Shaping a minibinder against an endonuclease

The site on this endonuclease poses a mixed chemical problem. Its helices and strands present leucine, isoleucine and tyrosine side chains among positively charged lysines and arginines, so a binder meets greasy surface and water-loving groups side by side. Our starting point is a helical minibinder of 73 residues. Every structure and every change in binding described here comes from a computational model, and none is measured.

Target sequence: MPSKPRRARGAAAKPAAGKIVRKAVQKLDKPIVRVTGPDHSLPTKVIQVQRRDFHATSQFRRKMAALKKLSDEGKLYKATNPVERDKNLTDGYKERIRQKIWDKYWPHDKDLANRLSERLSSYHPDHVWELQLGGPDTVDNLKLLHGRTNTDIGSQIWGQIQTLPDGTPIRIEVVD

Starting binder: MSEVLEKVKESDDETAREAVIDHVENGGLTDEIKKVFIEFGVDEKDIPYLPDIYLGDEEFYKKFIKRLKEIIQ

Backbone model:
Amino acid sequence: MPSKPRRARGAAAKPAAGKIVRKAVQKLDKPIVRVTGPDHSLPTKVIQVQRRDFHATSQFRRKMAALKKLSDEGKLYKATNPVERDKNLTDGYKERIRQKIWDKYWPHDKDLANRLSERLSSYHPDHVWELQLGGPDTVDNLKLLHGRTNTDIGSQIWGQIQTLPDGTPIRIEVVD
Amino acid sequence: MSEVLEKVKESDDETAREAVIDHVENGGLTDEIKKVFIEFGVDEKDIPYLPDIYLGDEEFYKKFIKRLKEIIQ
Repeated sequence: MPSKPRRARGAAAKPAAGKIVRKAVQKLDKPIVRVTGPDHSLPTKVIQVQRRDFHATSQFRRKMAALKKLSDEGKLYKATNPVERDKNLTDGYKERIRQKIWDKYWPHDKDLANRLSERLSSYHPDHVWELQLGGPDTVDNLKLLHGRTNTDIGSQIWGQIQTLPDGTPIRIEVVD
Repeated sequence: MSEVLEKVKESDDETAREAVIDHVENGGLTDEIKKVFIEFGVDEKDIPYLPDIYLGDEEFYKKFIKRLKEIIQ
């Protein structure tokens, strides 16, 4: 069964596929110098993330409360693109939960196991502290988030930070 | 008794379900709600992020709420 490709908001561009001539690969593979935190010599950008009617409202509010806390702590900044991401962390996260649903329910209620698995399909493994805002790529920073809500939050953030210098400090406000 | 549990106790199953989802998604988790999720096979660390997956299923949430109401009596 093929898994759907999923675009992460602010995700790093794919590396070039396949092998190429060593000289060309060396030029394409130059190390990226990455910022490691906010650069307070740059002006702070205040961005606004708006709740929309199609969001899963409680999940939107929970996600934004976590980001607002990080914002108040001065931790958010425009990360260096492409962000580094271990695909194995996110690919396995949802599958472990699906397996738990199947293990618990399949022996005695296959219809429930199927319904719960289908509901899970509409959710994304989400970096609560967005990678594009300096968040860590770790399992502890992953939670499931309603897919439409996840995609929209990421797009709103990227649209406001994509042209900023790397390291620009970011503050977030929630608009209702 | 906490405000969410009072709401569960005095409400029909659908209203109680919504109260539990809202409470958990806003960061709440009473010992009673945690206990029922664990009995139903949800790992404790996953509870804050999954209530809509489980409690969005009609058969599941009715059993969940029935059990939760039994515990809080």

In the starting model, the binder's fourth helix supplies much of the interface, with further contacts from helices 2, 3 and 5 and nearby loops. Each step makes one or two substitutions in the baseline, meaning the best design so far, and is judged against it. Substitutions always refer to the binder.

Step 1. With p.Tyr54Lys and p.Phe60Trp introduced, predicted affinity for the target falls. In the baseline, binder Tyr54 in helix 4 rests against target Ile101 and Leu116, while binder Phe60 in helix 5 meets target Tyr105 and Leu112. The variant cannot be placed reliably, so its contacts are unknown. A charge on a greasy patch and an oversized ring are both plausible causes, but their effects cannot be separated. Neither substitution is kept.

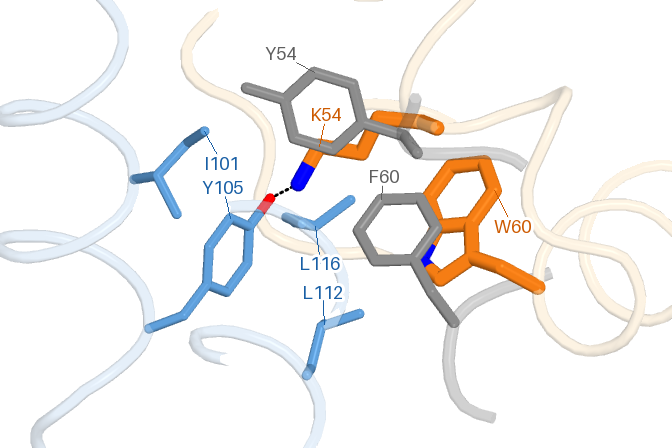
The p.Tyr54Lys and p.Phe60Trp substitutions, with old side chains in gray, new ones in orange, and target Ile101, Tyr105, Leu112 and Leu116 in blue. Each close-up shows one of several predicted models, with close polar atoms joined by dashes; only those that persist from model to model count as bonds in the text.

Step 2. Relative to the baseline, p.Asp57Lys is predicted to be highly detrimental to binding. Binder Asp57, in the loop after helix 4, touches target Leu112 and forms a salt bridge with target Arg115. The lysine variant yields no trustworthy bound arrangement. Reversing the charge probably turns attraction to the arginine into repulsion, and the aspartate stays.

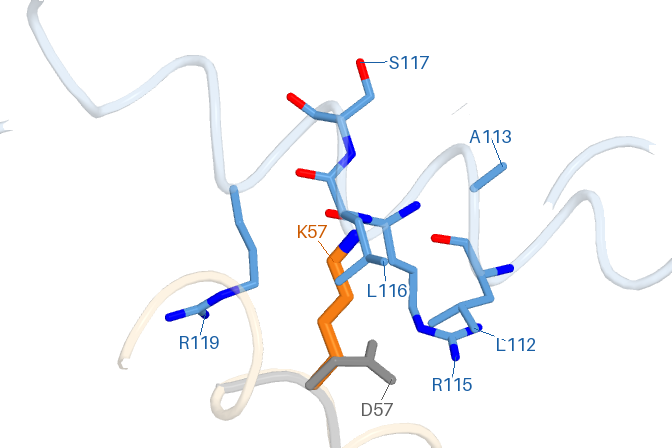
The p.Asp57Lys variant laid onto the earlier design's pose, near target Leu112, Arg115, Leu116 and Arg119.

Step 3. The computed verdict on p.Leu50Thr is strongly beneficial. Binder Leu50 in helix 4 contacts target Ile97 and Leu144, whereas threonine reaches only Ile97. A smaller, more polar side chain may fit this spot more comfortably, although the contacts alone do not explain so large a gain. This variant becomes the baseline.

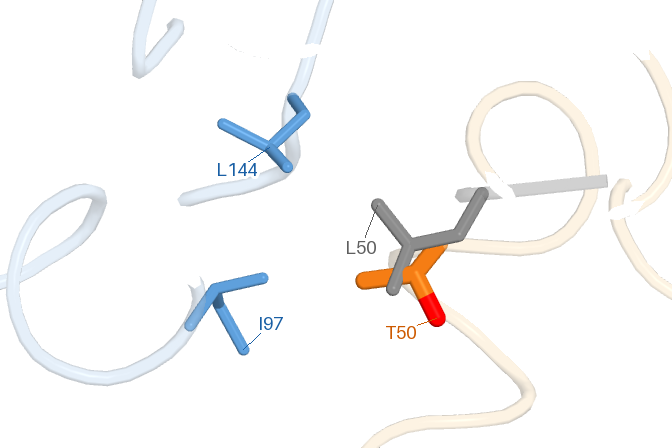
The p.Leu50Thr substitution beside target Ile97 and Leu144.

Step 4. Against the target, the p.Phe40Tyr variant is predicted to perform worse than the baseline. At this helix 3 position, both residues make a backbone hydrogen bond to target Tyr105. The added hydroxyl finds no new target partner, and the unchanged contact leaves the decline unexplained. Phenylalanine is retained.

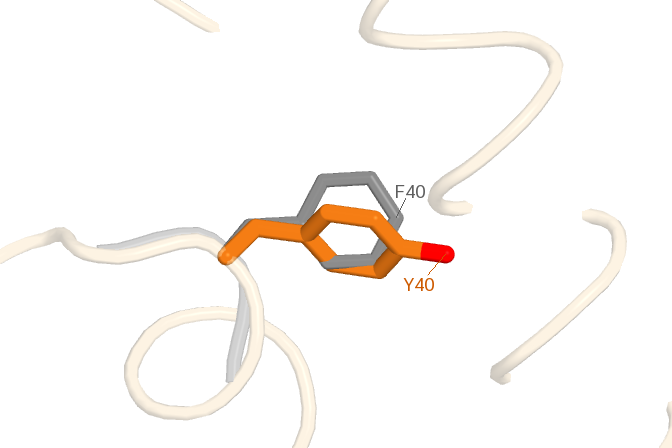
The p.Phe40Tyr substitution, with no target residue near enough to be drawn.

Step 5. Against the baseline, the pairing of p.Asp43Asn and p.Gly56Pro loses on modelled binding. Binder Asp43, in the loop before helix 4, forms a salt bridge with target Lys100, which neutral asparagine merely touches. Proline in helix 4 leans on target Arg119, which glycine only grazed. Among other shifts, binder Asp46 switches from target Lys100 to Arg96, and binder Lys45 comes close to that same positive arginine. Poorer charge pairing or strain from proline could be responsible, and both substitutions are dropped.

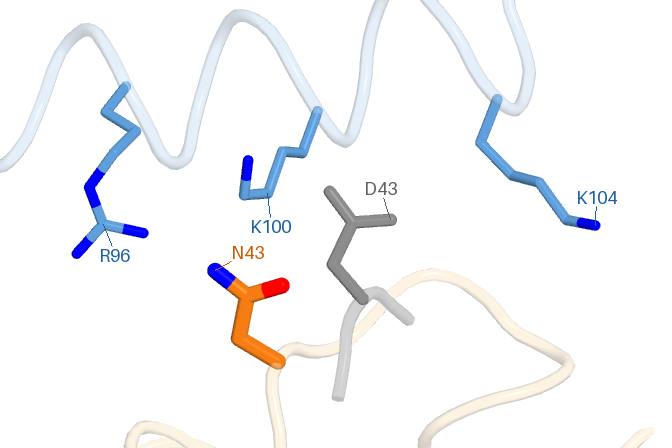
The p.Asp43Asn substitution with target Arg96, Lys100 and Lys104.

Step 6. Introducing p.Tyr54Met decreases the binder's predicted affinity. In the current baseline, binder Tyr54 lies against target Ile101, Tyr105 and Leu116. Methionine keeps the two aliphatic partners but misses the tyrosine, and binder Thr50 loses touch with target Ile97, although new contacts appear elsewhere. This suggests that the broad aromatic ring covers the patch better than a flexible chain does, which also fits step 1. Tyrosine stays.

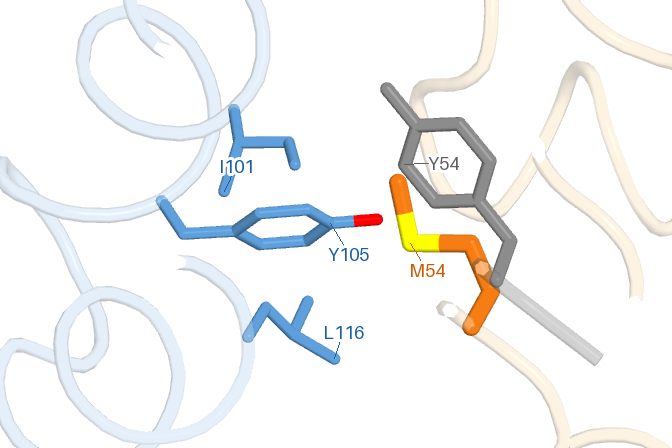
The p.Tyr54Met substitution among target Ile101, Tyr105 and Leu116.

Step 7. With p.Gly41Ile in place, computed affinity drops. This loop glycine only skims target Lys104 and Tyr105, and isoleucine does no more despite its bulk. The contacts offer no explanation, though the loop may need a backbone shape that glycine adopts more easily than a branched residue. The baseline is unchanged.

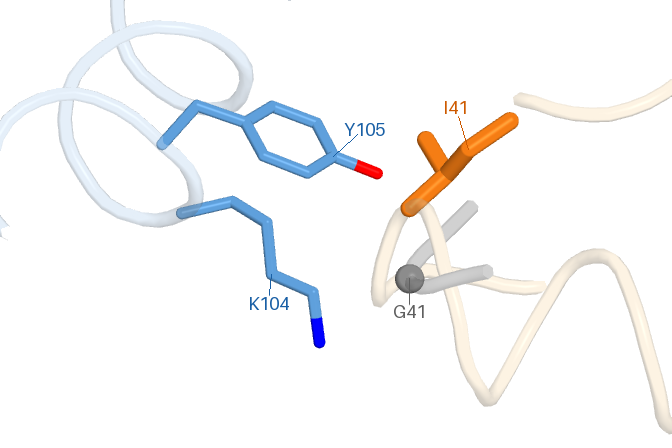
The p.Gly41Ile substitution near target Lys104 and Tyr105.

Step 8. Compared with the baseline, p.Asp57Asn is expected to harm binding. Asparagine is close to aspartate in size but has no charge, so the salt bridge to target Arg115 gives way to a contact with target Leu116. Binder Tyr54 and Phe60 also lose contact with target Tyr105 and Leu112, respectively. Together with step 2, this points to a preference for negative charge here, and aspartate is kept.

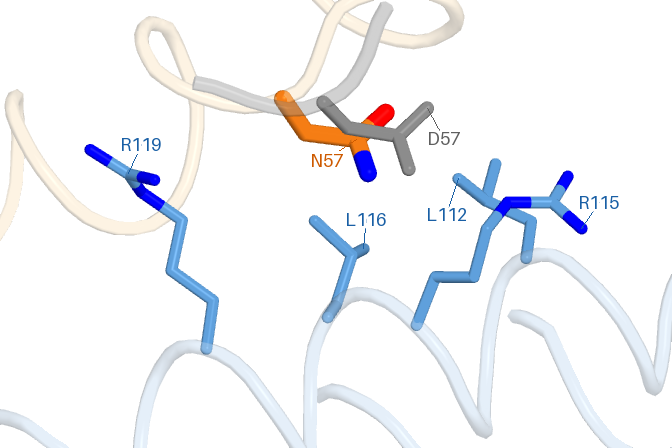
The p.Asp57Asn substitution with target Leu112, Arg115, Leu116 and Arg119.

Step 9. For p.Asp46Ala, the modelled verdict is severely detrimental. Binder Asp46 in helix 4 sits against target Lys100 and forms a salt bridge with it. Alanine, short and uncharged, makes no lasting contact with the target. The size of the loss suggests that this charge pair is an important anchor, and the substitution is discarded.

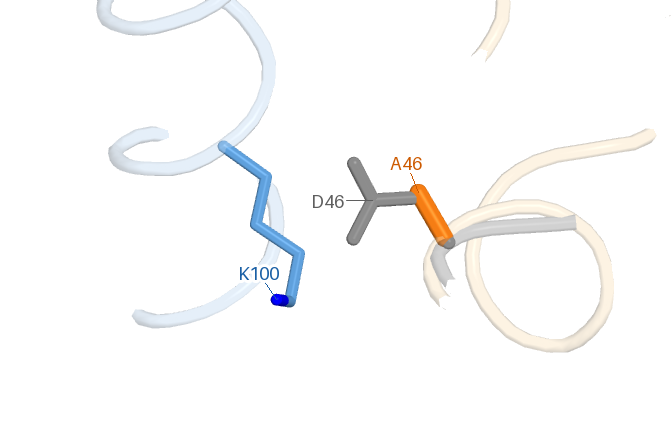
The p.Asp46Ala substitution beside target Lys100, with the old binder laid onto the new pose.

Step 10. The variant carrying p.Asp46Trp and p.Phe60Tyr is predicted to perform far worse against the target than the baseline. Tryptophan trades the salt bridge with target Lys100 for contact with target Ile97. Binder Tyr60 still meets target Leu112, and now also touches and hydrogen bonds to target Tyr105. Step 9 makes the missing aspartate the likelier cause, though the tyrosine's own effect is unknown. Neither is carried forward.

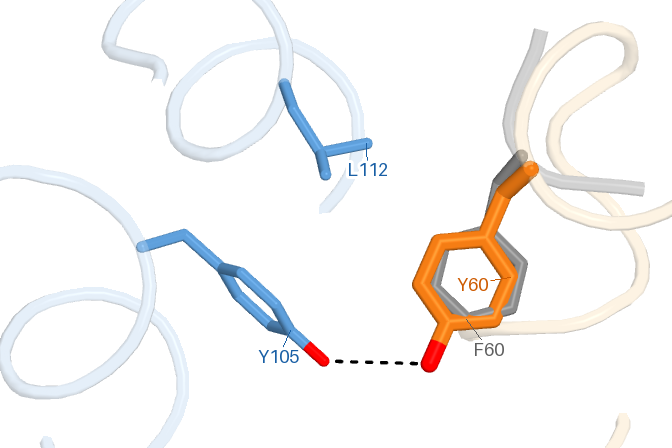
The p.Phe60Tyr substitution with target Tyr105 and Leu112.

Step 11. Against the baseline, p.Pro48Asp together with p.Tyr49Asp wins on predicted binding. In helix 4, binder Pro48 scarcely reaches target Lys143, while binder Tyr49 rests on it. The new Asp48 makes a salt bridge and a backbone hydrogen bond to that lysine. The new Asp49 nestles among target Tyr93, Lys143 and Leu144, hydrogen bonding to the tyrosine and to the leucine's backbone. Short acidic side chains appear to suit this cluster of positive charge and hydrogen bond donors. The credit belongs to the pair, and both enter the baseline.

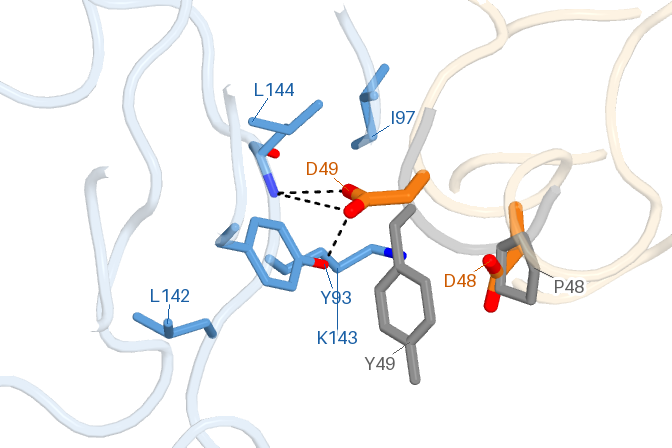
The p.Pro48Asp and p.Tyr49Asp substitutions with target Tyr93, Ile97, Lys143 and Leu144.

Step 12. Introducing p.Asp49Phe and p.Asp52Met into helix 4 lowers computed affinity. Phenylalanine touches target Ile97 and Leu144 but gives up the hydrogen bonds made by binder Asp49. Methionine lies against target Gln59 and Tyr123, without the bonds that binder Asp52 makes to target Arg119 and Tyr123. The salt bridge from binder Asp43 to target Lys100 also disappears. The added greasy contact apparently fails to repay these losses, though neither substitution can be blamed alone. Both are set aside.

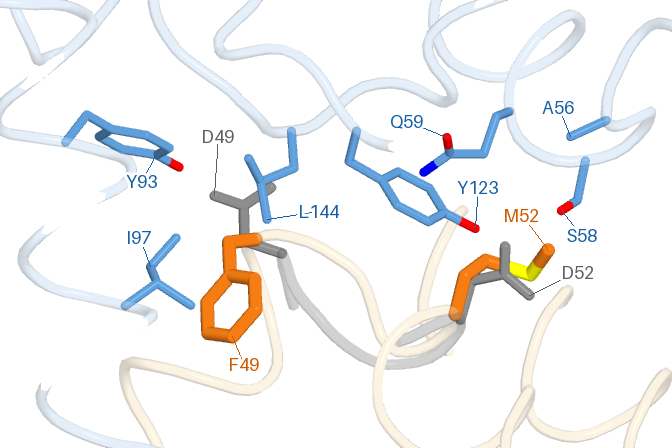
The p.Asp49Phe and p.Asp52Met substitutions with target Gln59, Tyr93, Ile97, Tyr123 and Leu144.

Step 13. With p.Glu25Asp introduced, predicted affinity holds about steady. In helix 2, binder Glu25 hydrogen bonds to target Gln59 and forms a salt bridge with target Arg62. The shorter aspartate keeps that bridge and hydrogen bonds to target Ser58 instead, so either acid seems to serve. Elsewhere, binder Asp52 loses its salt bridge to target Arg119. The baseline keeps glutamate.

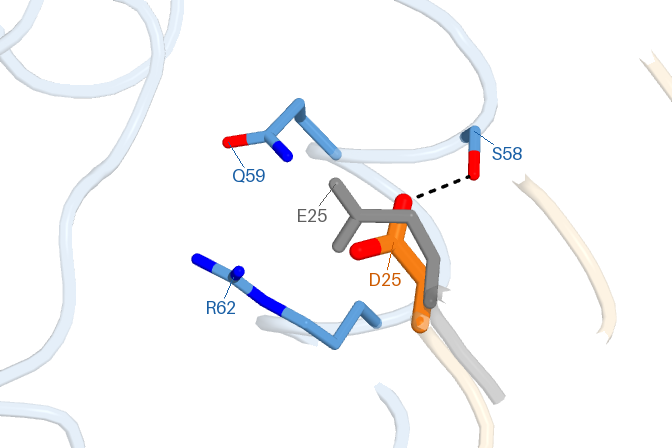
The p.Glu25Asp substitution beside target Ser58, Gln59 and Arg62.

Step 14. Relative to the baseline, p.Ile53Lys is expected to be very damaging to binding. Binder Ile53 in helix 4 fits against target Leu120 and Tyr123 and makes a backbone hydrogen bond to target Arg119. The model finds no dependable placement for the variant. Lysine would presumably bury a charge in a hydrophobic spot bordered by arginine, and isoleucine remains.

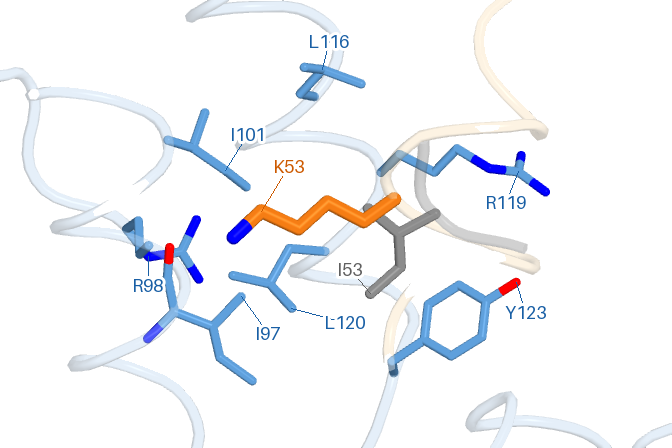
The p.Ile53Lys variant laid onto the earlier design's pose, among target Ile97, Ile101, Leu116, Arg119, Leu120 and Tyr123.

Step 15. The computed verdict on p.Asp52Ser is beneficial. Serine keeps the backbone hydrogen bond to target Arg119 and still touches target Tyr123, but lacks aspartate's salt bridge to the former and hydrogen bond to the latter. Binder Ile53 also loses its backbone hydrogen bond to that arginine. These contacts do not account for the gain, though a small neutral side chain may cost less to remove from water. Serine is carried forward.

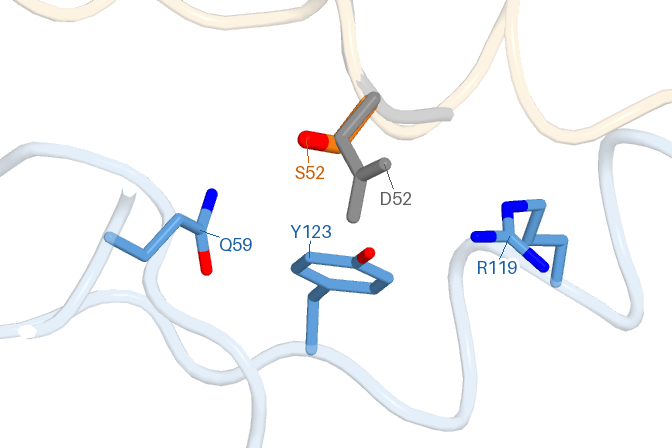
The p.Asp52Ser substitution with target Gln59, Arg119 and Tyr123.

The best design overall combines p.Pro48Asp, p.Tyr49Asp, p.Leu50Thr and p.Asp52Ser. It is predicted to bind far better than the starting binder, and its interface is modelled with confidence.

Final binder: MSEVLEKVKESDDETAREAVIDHVENGGLTDEIKKVFIEFGVDEKDIDDTPSIYLGDEEFYKKFIKRLKEIIQ

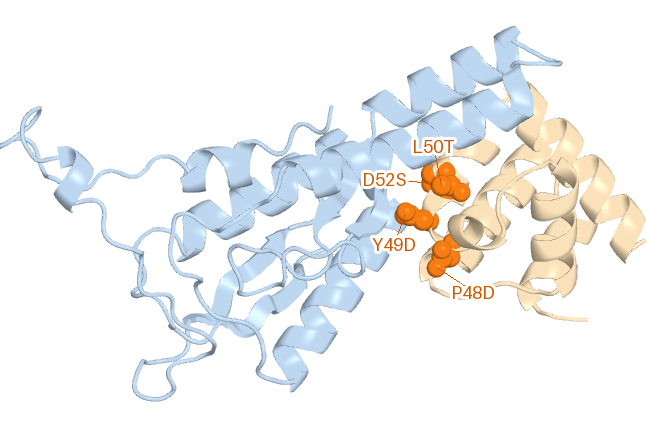
The whole final complex, with the target in pale blue, the binder in pale orange and the side chains that differ from the start as orange spheres.

For this target, the predictions favor a hydrophobic center surrounded by well-placed acids. At the center, binder Ile53 covers target Leu120 and Tyr123, and the ring of binder Tyr54 spans target Ile101, Tyr105 and Leu116. The best-supported acids are binder Asp46, facing target Lys100, and binder Asp57, facing target Arg115. Binder Asp48 and Asp49 are favored as a pair near target Lys143 and Tyr93, and binder position 25 accepts either acid.

More contact is not always preferred, since small polar threonine and serine do best among the residues tried at binder positions 50 and 52. The predictions also favor keeping binder Phe40 and Gly41. In the binder, they argue against lysine at positions 53 and 57, against removing the charge at 46 or 57, and against exchanging the ring at 54 for a flexible chain.